User: The surface in question is a patch on a carbohydrate-binding module family 20 domain-containing protein from Gammaproteobacteria, built mostly from loops with a few strand residues at its edge. A 92-residue minibinder covers it with two of its helices and the loop between them. What is in contact there?

The target: ISFSCYNGYTTLGQSVYAVGSVAQLGNWAVESAVKLDPSQYPTWSATITVPAQQDVEWKCIKRDESDPTANLVWQSGSNNQFNSDNQTTTQGSF
The starting binder: GSSSSSVDKAEVRVVIVLLEELLEDVKDGKFDKNKLNRIMYRAYKAVKGSKQAKELLKAYKKFDDKYENGEADDDDIIDFIKKVIKILRDAL

Backbone model:
């Protein structure tokens, strides 16, 4: 599954991560969130393997790379959602 | 690379070329802050764990504050890019 977070405006030393309802997304633990890649900044993206046949909820977060609780910012609004059997991509935005 | 150094020198050389191209963008009136940030994340990763990584963070924070306040002109942008190139060359 290709995860994308739009409008991921950060400063150097901070990154965008995906955190969500499955173990592969840290079970909502920000310290276990998956770091995304800034090669298309300000869009952050990564391919993350998730369980098959599952509805997944997740959010984009900004956090410091060295301290997962410092300067933590959640995307606003409802959780992003996708079903791992019906989709190959999923998107969130700040 | 399988170097004992934490610095990815091949990537540093690539990043320096990208920064030199970015200098030309500024002179041509087509500077893109998002492009700078993409290059800066590559630079930071390439030198992570070195004193140059700390120097990049310090230089970037100072520049970014000035830029986001609307106080950085083209000369300030050029000076920052040249400073980053110098920091990276010191990592080689």
């Amino acid at each position: 599954i290709s995860f994308s977070c739009y409008n991921g405006y950060t400063t150097l030393g901070q990154s965008v991560y995906a955190v969500g309802s499955v173990a592969q997304l840290g079970n909502w633990a920000v310290e276990s969130a998956v770091k995304l890649d800034p090669s298309q900044y300000p869009t952050w993206s990564a391919t993350i393997t998730v369980p098959a046949q599952q509805d997944v909820e997740w959010k984009c977060i900004k956090r410091d790379e060295s301290d997962p609780t410092a300067n933590l910012v959640w995307q606003s609004g409802s959780n992003n959602q996708f079903n791992s059997d019906n989709q190959t991509t999923t998107q969130g935005s700040f | 690379g399988s170097s004992s150094s934490s610095v990815d020198k091949a990537e540093v050389r690539v990043v320096i070329v990208l920064l030199e191209e970015l200098l030309e963008d500024v002179k041509d009136g087509k500077f893109d802050k998002n492009k700078l940030n993409r290059i800066m994340y590559r630079a930071y990763k390439a030198v992570k764990g070195s004193k140059q990584a700390k120097e990049l963070l310090k230089a970037y924070k100072k520049f970014d504050d000035k830029y986001e306040n609307g106080e950085a002109d083209d000369d300030d942008i050029i000076d920052f890019i040249k400073k980053v190139i110098k920091i990276l060359r010191d990592a080689l």

Expert: Everything here, structures and outcomes alike, is computed; no assay stands behind any of it. Domains of this family are best known for binding starch.

In the starting model, binder Tyr41 sits at the center. It hydrogen-bonds to the target's Thr10 and to the backbone of its Thr11 and Gln14, and rests against target Leu12, Pro38, Tyr41 and Trp44. Binder Asn34, Asn37 and Arg38 gather around the target's own Tyr41. Binder Met40, Tyr44, Leu57 and Tyr60 surround target Leu12, while binder Lys48 lies between target Lys35 and Glu65. This design is the first running best.

User: Take a triple mutant: Leu18Ala, Tyr44Glu and Val84Thr. Tyr44 lies on target Leu12 and Gly13; the other two residues have no steady target contact. What happens?

Expert: Predicted binding is greatly reduced, so the running best stays as it is. The model no longer gives a trustworthy placement of the binder, which leaves no new contacts to read. Trimming Leu18 may disturb the binder's own packing, but the three replacements arrive together and none can be blamed alone.

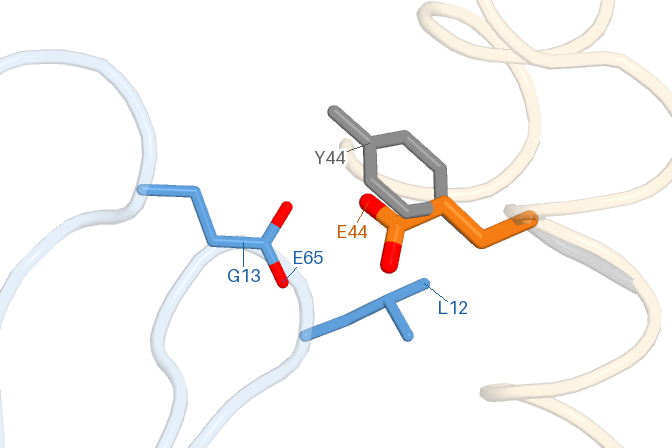
Close-up of Tyr44Glu laid onto the earlier design's pose, with the old side chain in gray, the new one in orange and target Leu12, Gly13 and Glu65 in blue. Each close-up shows one of several predicted models, with close polar atoms joined by dashes; some don't hold up in repeat predictions, and the text doesn't count them.

User: Now Tyr44Glu comes with different partners, Ser6Leu and Lys45Asp. Neither Ser6 nor Lys45 has a steady target contact beforehand.

Expert: This mutant is predicted to strengthen binding, and all three replacements are carried forward. Glu44 still lies against target Leu12 but comes near target Glu65, a like charge. Binder Asn34 loses target Pro42, and Lys48 loses its salt bridge with target Glu65. The listed contacts therefore don't explain the gain, and it can't be divided among the three.

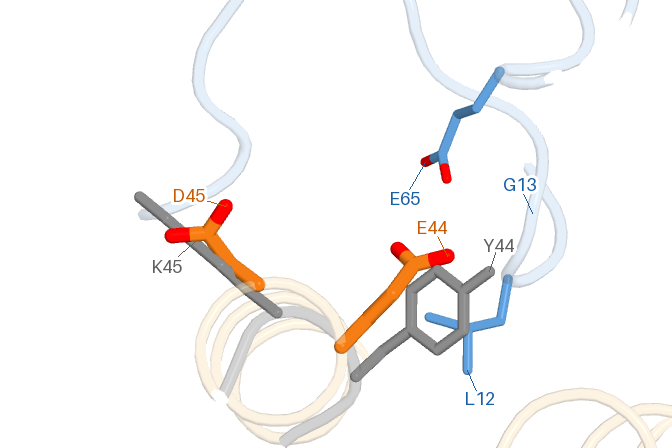
Close-up of Tyr44Glu and Lys45Asp, with target Leu12, Gly13 and Glu65 drawn.

User: What about Gln52His, on the helix 3 side, where Gln52 touches nothing on the target?

Expert: Binding is again predicted to improve, and His52 joins the running best. It makes no steady target contact either. The one recorded shift is binder Lys48 coming close to target Lys35, which is a like-charge approach and hardly a benefit. The cause stays open.

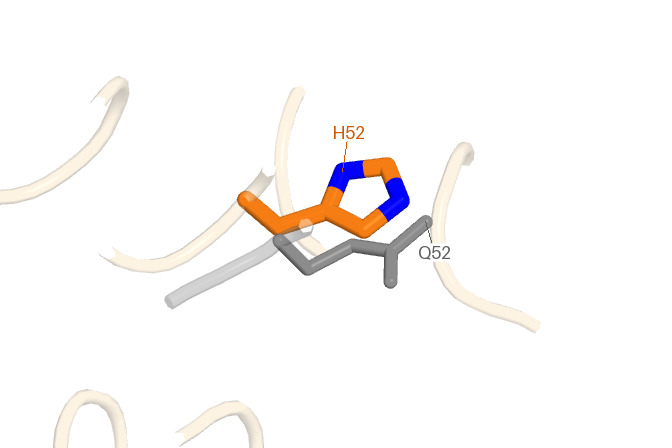
Close-up of Gln52His, with no target residue near enough to be drawn.

User: Next, Asn34Ser with Leu56Glu. Asn34 rests on target Tyr41, and Leu56 only grazes target Leu12.

Expert: There is a large predicted loss against the running best, and neither replacement is kept. Yet the contacts look much the same: Ser34 still rests on target Tyr41, and Glu56 still grazes target Leu12. A charge beside a greasy leucine is a plausible problem, though the pair leaves the blame unassigned.

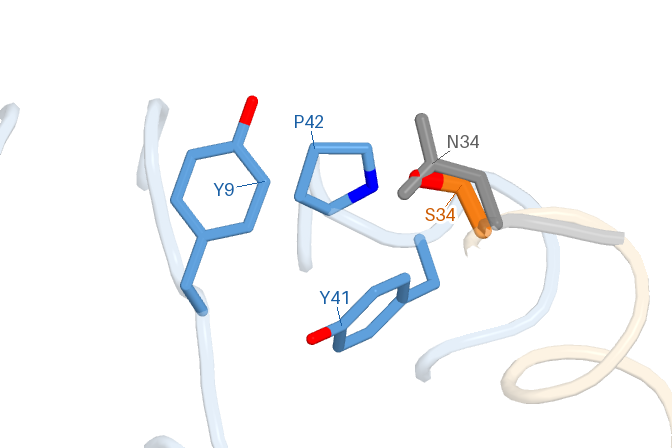
Close-up of Asn34Ser, with target Tyr9, Tyr41 and Pro42 drawn.

User: Arg38 packs on target Ser39 and Tyr41 and hydrogen-bonds to the backbone of that tyrosine. Suppose it alone becomes alanine, Arg38Ala.

Expert: Predicted binding is reduced, plainly though not drastically, and Arg38 stays. Ala38 merely grazes target Pro38, Ser39 and Tyr41, while binder Asn34 picks up target Pro42. The likely reason is simple: alanine is too short to pack as arginine does, and its side chain can't hydrogen-bond.

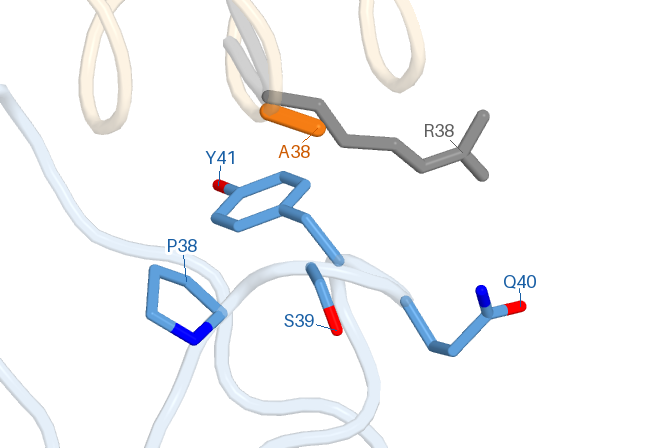
Close-up of Arg38Ala, with target Pro38, Ser39, Gln40 and Tyr41 drawn.

User: Would lysine do at that position? The mutant is Arg38Lys with Met40Trp and Glu44Gln. Met40 packs on target Leu12, as does Glu44, which also sits near target Glu65.

Expert: The mutant is predicted to weaken binding severely, and the running best is unchanged. No reliable arrangement of the two proteins emerges. Lysine keeps arginine's positive charge, so charge alone may not be enough at 38, but the bulky Trp40 could equally be at fault. The lysine question isn't settled by this triple.

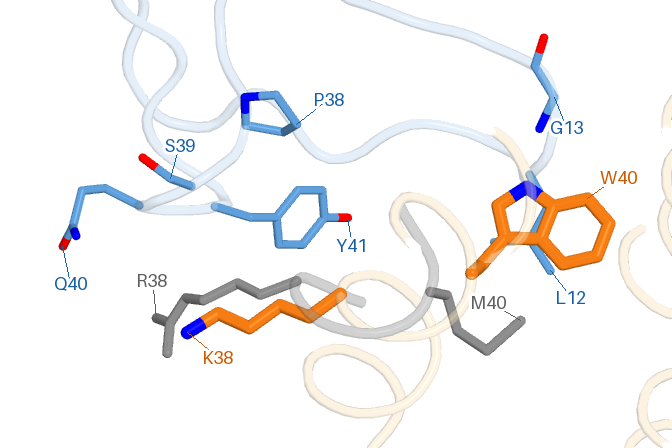
Close-up of Arg38Lys and Met40Trp, with target Leu12, Gly13, Pro38, Ser39, Gln40 and Tyr41 drawn.

User: Then a greasier set: Arg38Leu, Leu57Tyr and Tyr60Leu. Leu57 packs on target Leu12, and Tyr60 on target Thr11 and Leu12.

Expert: Here too the predicted loss is large, and none of the three is adopted. The model can't place this binder with any confidence. Leucine at 38 gives up arginine's polar, charged end, which may matter beside the target's backbone. The other two replacements alter the neighborhood of target Leu12 at the same time, so the result belongs to the set.

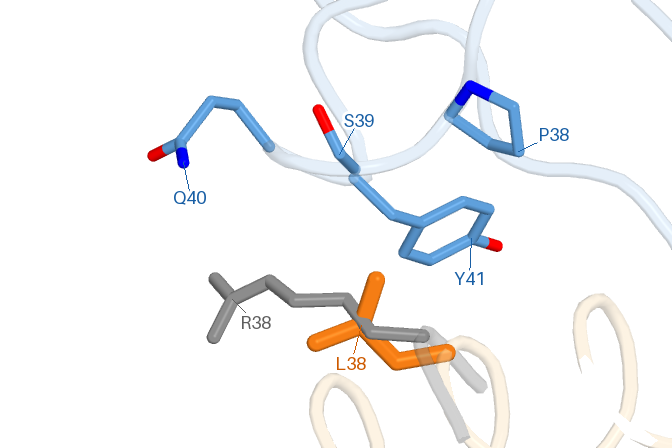
Close-up of Arg38Leu laid onto the earlier design's pose, with target Pro38, Ser39, Gln40 and Tyr41 drawn.

User: What does the central tyrosine contribute? Tyr41Lys is a single replacement, and Tyr41 has the hydrogen bonds and packing described at the outset.

Expert: Predicted binding drops sharply, and Tyr41 remains in the running best. With Lys41 the docked arrangement is no longer dependable. Because nothing else changes, the loss belongs to this position. Lysine has no aromatic ring to lay among target Leu12, Pro38, Tyr41 and Trp44, which is probably much of the reason.

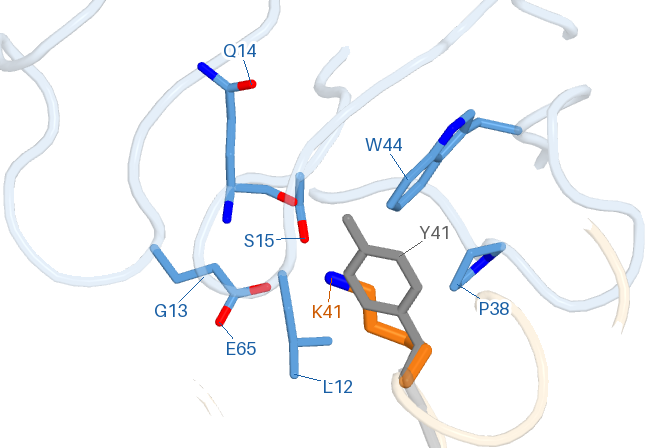
Close-up of Tyr41Lys laid onto the earlier design's pose, with target Leu12, Gly13, Gln14, Ser15, Pro38, Trp44 and Glu65 drawn.

User: Glu44 sits close to target Glu65, which looks unfavorable. Does Glu44Tyr, restoring the starting residue, help?

Expert: No, predicted binding is reduced, and Glu44 stays. Tyr44 packs on target Leu12, just as the glutamate does, and the like-charge approach is gone. On contacts alone the tyrosine should do at least as well, so they don't explain the result. What the comparison does isolate is a preference for glutamate over tyrosine in this background.

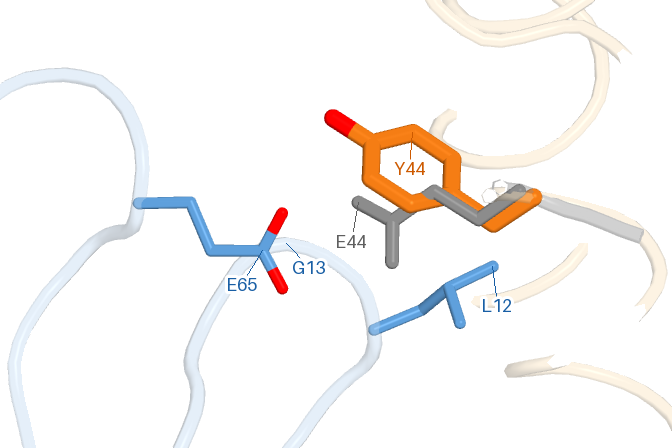
Close-up of Glu44Tyr, with target Leu12, Gly13 and Glu65 drawn.

User: Back to 38, with Arg38Ile and Lys61Phe. Lys61 only skims target Thr11 and Leu12.

Expert: The pair is predicted to weaken binding by a wide margin, so the running best holds. Its pose can't be trusted. Isoleucine, like leucine, lacks a polar end to offer the target's backbone, which may contribute; the new phenylalanine at 61 clouds the reading.

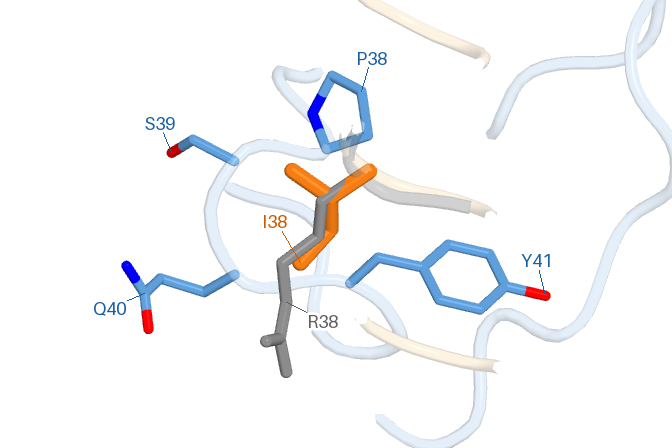
Close-up of Arg38Ile laid onto the earlier design's pose, with target Pro38, Ser39, Gln40 and Tyr41 drawn.

User: And a polar but shorter side chain there? Arg38Asn comes with Asn34Val, and Asn34 still rests on target Tyr41.

Expert: The predicted loss is large, and both replacements are dropped. Val34 keeps its place on target Tyr41, but Asn38 only brushes target Pro38, Ser39 and Tyr41, with no hydrogen bond listed. Asparagine is probably too short to do arginine's work, although Val34 may add to the damage.

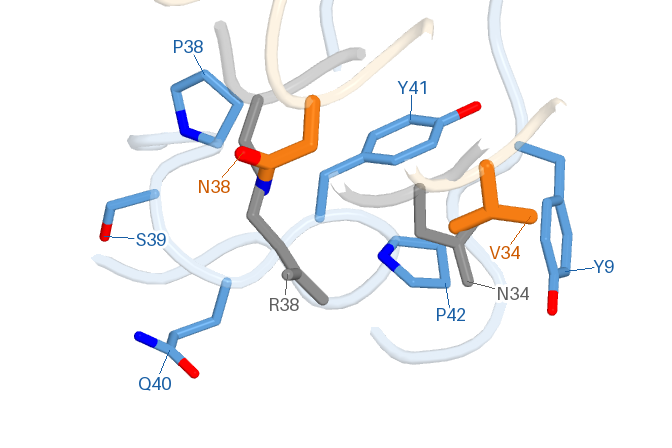
Close-up of Arg38Asn and Asn34Val, with target Tyr9, Pro38, Ser39, Gln40, Tyr41 and Pro42 drawn.

User: Consider three neighbors at once: Asn34Met, Asn37Met and Tyr41His. Asn37 packs on target Tyr41 and hydrogen-bonds to it.

Expert: Predicted binding is far below that of the running best, which is kept. There is no dependable pose to compare. Histidine is aromatic but smaller than tyrosine, so it may fill the central site poorly. The two methionines also remove polar groups near target Tyr41, and the effects can't be separated.

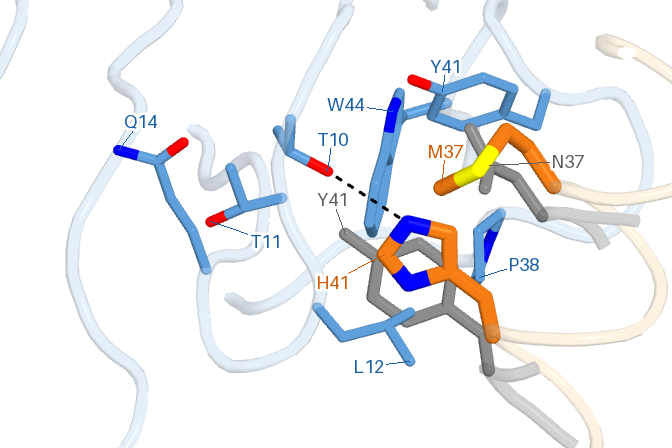
Close-up of Tyr41His and Asn37Met, with target Thr10, Thr11, Leu12, Gln14, Pro38, Tyr41 and Trp44 drawn.

User: Now Asn34Glu, Met40Trp and Lys61Ile, which touch the residues facing target Tyr41, Leu12 and the Thr11 edge.

Expert: This mutant is also predicted to weaken binding heavily, and nothing is carried forward. The model finds no convincing placement. Trp40 is present in a second mutant with this fate, so its bulk against target Leu12 is a fair suspect, but it has never been tried alone.

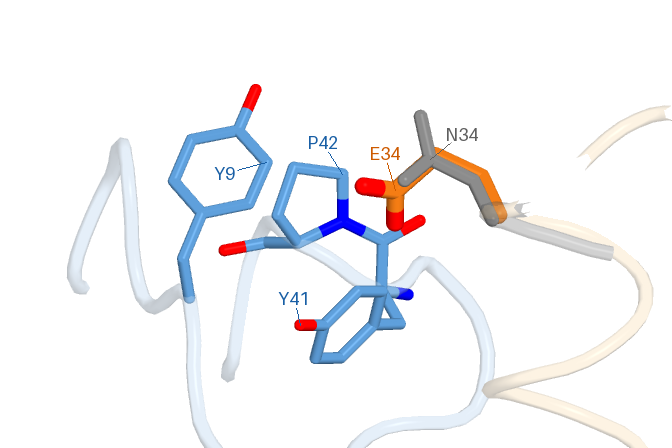
Close-up of Asn34Glu laid onto the earlier design's pose, with target Tyr9, Tyr41 and Pro42 drawn.

User: Asn37Leu, Glu44Asp and Lys61Thr form another triple. What becomes of Asn37's hydrogen bond to target Tyr41?

Expert: Predicted binding is essentially unchanged, and the running best is retained without these replacements. The hydrogen bond disappears, though Leu37 still packs on target Tyr41. Asp44 no longer reaches target Leu12 but stays near target Glu65, and Thr61 has no steady contact. Binder Lys48 regains its salt bridge with target Glu65. Gains and losses may be offsetting one another.

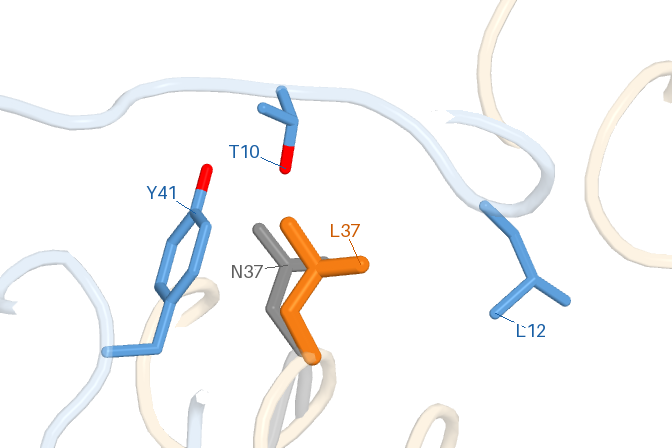
Close-up of Asn37Leu, with target Thr10, Leu12 and Tyr41 drawn.

User: Asp45 just grazes target Lys35. How does Asp45Ser fare on its own?

Expert: It is predicted to weaken binding, so Asp45 stays. Ser45 has no steady contact with the target. Serine is uncharged, and losing a negative charge near target Lys35 is the likely cost, even though the original contact is slight.

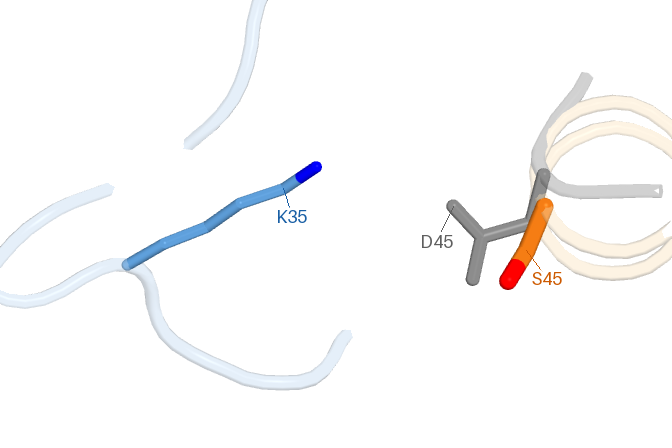
Close-up of Asp45Ser, with target Lys35 drawn.

User: Try Asn34Lys, Lys48Gly and Leu57Glu. Lys48 sits near target Lys35, and Leu57 packs on target Leu12.

Expert: Predicted binding falls a long way, and all three are rejected. Lys34 moves from target Tyr41 to Pro42, and Gly48 touches nothing steadily. Glu57 packs on target Leu12 and Gly13 but comes near target Glu65. Putting an acid there, in place of a greasy side chain, is a likely liability, with the other two changes possibly adding to it.

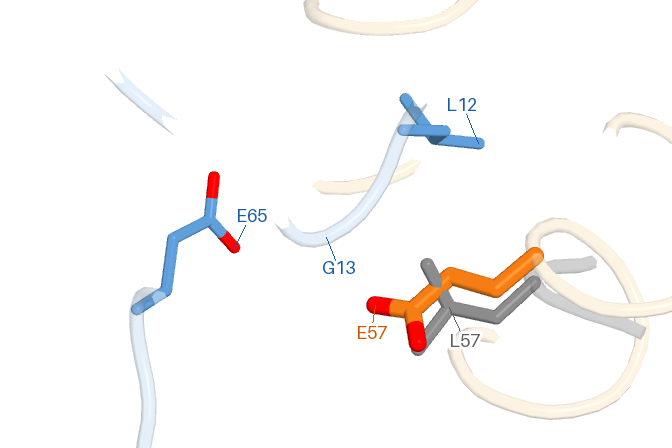
Close-up of Leu57Glu, with target Leu12, Gly13 and Glu65 drawn.

User: What if both acids become large aromatics, Glu44Trp with Asp45Trp?

Expert: The outcome is a large predicted loss, and both acids remain. Strikingly, contacts increase: Trp44 packs on target Leu12, Gly13 and Glu65, Trp45 packs on target Lys35, binder Asn34 reaches target Pro42, and Lys48 regains its salt bridge with target Glu65. Only binder Tyr60's packing on target Thr11 is lost. Giving up the negative charge near Lys35 may hurt, but the contacts don't fully account for the drop.

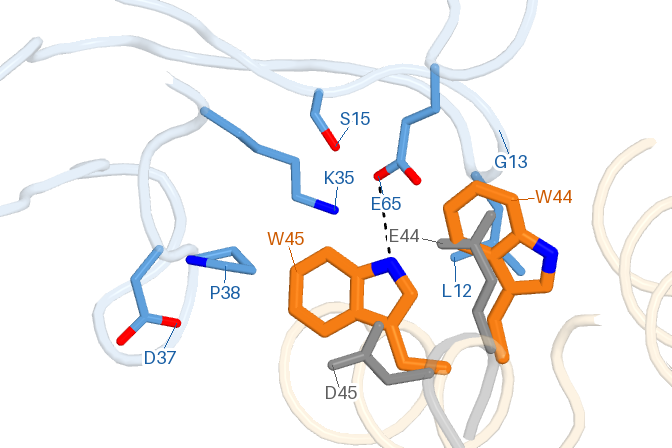
Close-up of Glu44Trp and Asp45Trp, with target Leu12, Gly13, Ser15, Lys35, Asp37, Pro38 and Glu65 drawn.

User: Tyr60Leu now stands alone. Is the tyrosine's packing on target Thr11 and Leu12 replaceable?

Expert: Apparently not by leucine: predicted binding is much reduced, and Tyr60 stays. Leu60 keeps target Leu12 but loses Thr11. The smaller, non-aromatic side chain probably covers too little of this edge.

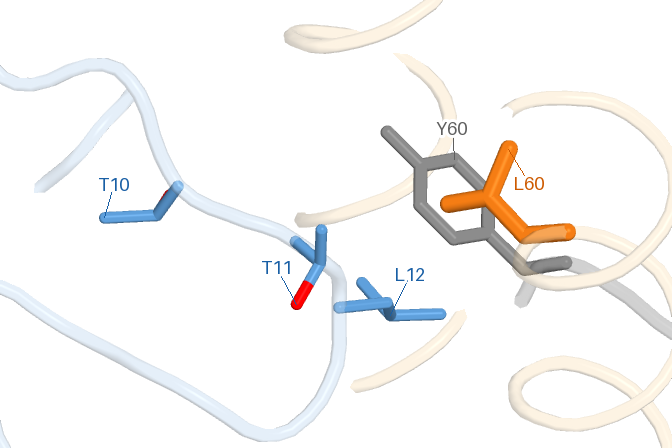
Close-up of Tyr60Leu, with target Thr10, Thr11 and Leu12 drawn.

User: Last, Phe63Trp with Val84Thr, two positions with no steady target contact.

Expert: Predicted binding is improved, and both replacements enter the running best. Neither new residue touches the target steadily, so any benefit is presumably indirect, perhaps through the binder's own packing, and its source is unresolved. Thr84 and Glu44 now both occur in improved designs, which shifts suspicion for the first mutant's loss toward Leu18Ala, without proving it.

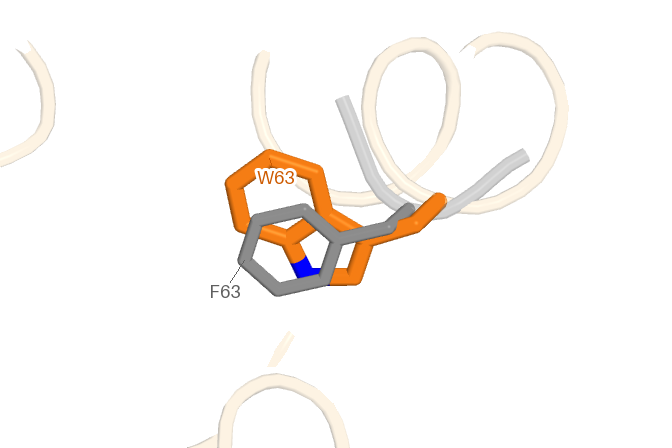
Close-up of Phe63Trp, with no target residue near enough to be drawn.

User: Which design comes out on top, then?

Expert: This last one. It carries Ser6Leu, Tyr44Glu, Lys45Asp, Gln52His, Phe63Trp and Val84Thr, and its predicted binding is far better than the starting design's.

The overall best: GSSSSLVDKAEVRVVIVLLEELLEDVKDGKFDKNKLNRIMYRAEDAVKGSKHAKELLKAYKKWDDKYENGEADDDDIIDFIKKTIKILRDAL

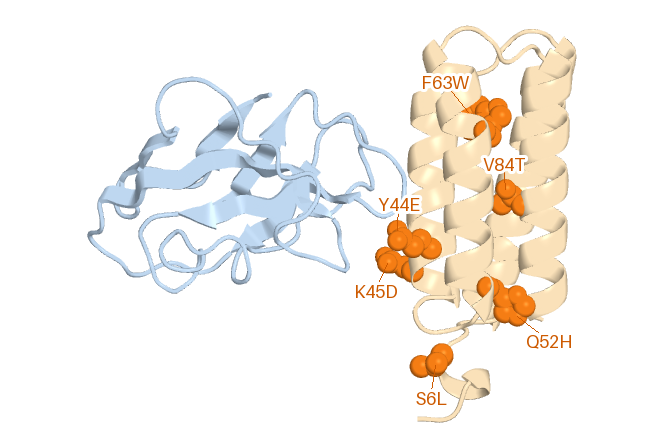
The whole final complex, with the target in pale blue, the binder in pale orange and the side chains that differ from the start as orange spheres.

User: So what does this target want from a binder?

Expert: The predictions favor a tyrosine at binder position 41, set among target Leu12, Pro38, Tyr41 and Trp44; lysine alone costs a great deal there. They also favor tyrosine at 60, where leucine is a poor substitute beside target Thr11 and Leu12.

Position 38 favors arginine, long enough to pack on target Ser39 and Tyr41 and able to hydrogen-bond to the backbone. Alanine alone weakens predicted binding, and lysine, leucine, isoleucine and asparagine all appear in mutants with large losses, though always with partners.

Around target Leu12, keeping Met40 and Leu57 is the safer choice. Trp40, Tyr57 and Glu57 occur only in heavily weakened mutants, but none is tested alone. The same doubt covers every replacement of Asn34. Asn37 may be more tolerant, since leucine there appears in a mutant with unchanged predicted binding.

Acids suit positions 44 and 45. Tyrosine at 44 and serine at 45 each cost predicted binding on their own, and 45 has a simple rationale in target Lys35. The preference at 44 is less easily explained, given target Glu65 nearby.

Two habits are worth avoiding: swapping the key tyrosines or arginine for side chains that only partly replace them, and counting contacts as if more were always better. The paired tryptophans touch more of the target and still fare much worse, while several favorable replacements never touch it at all.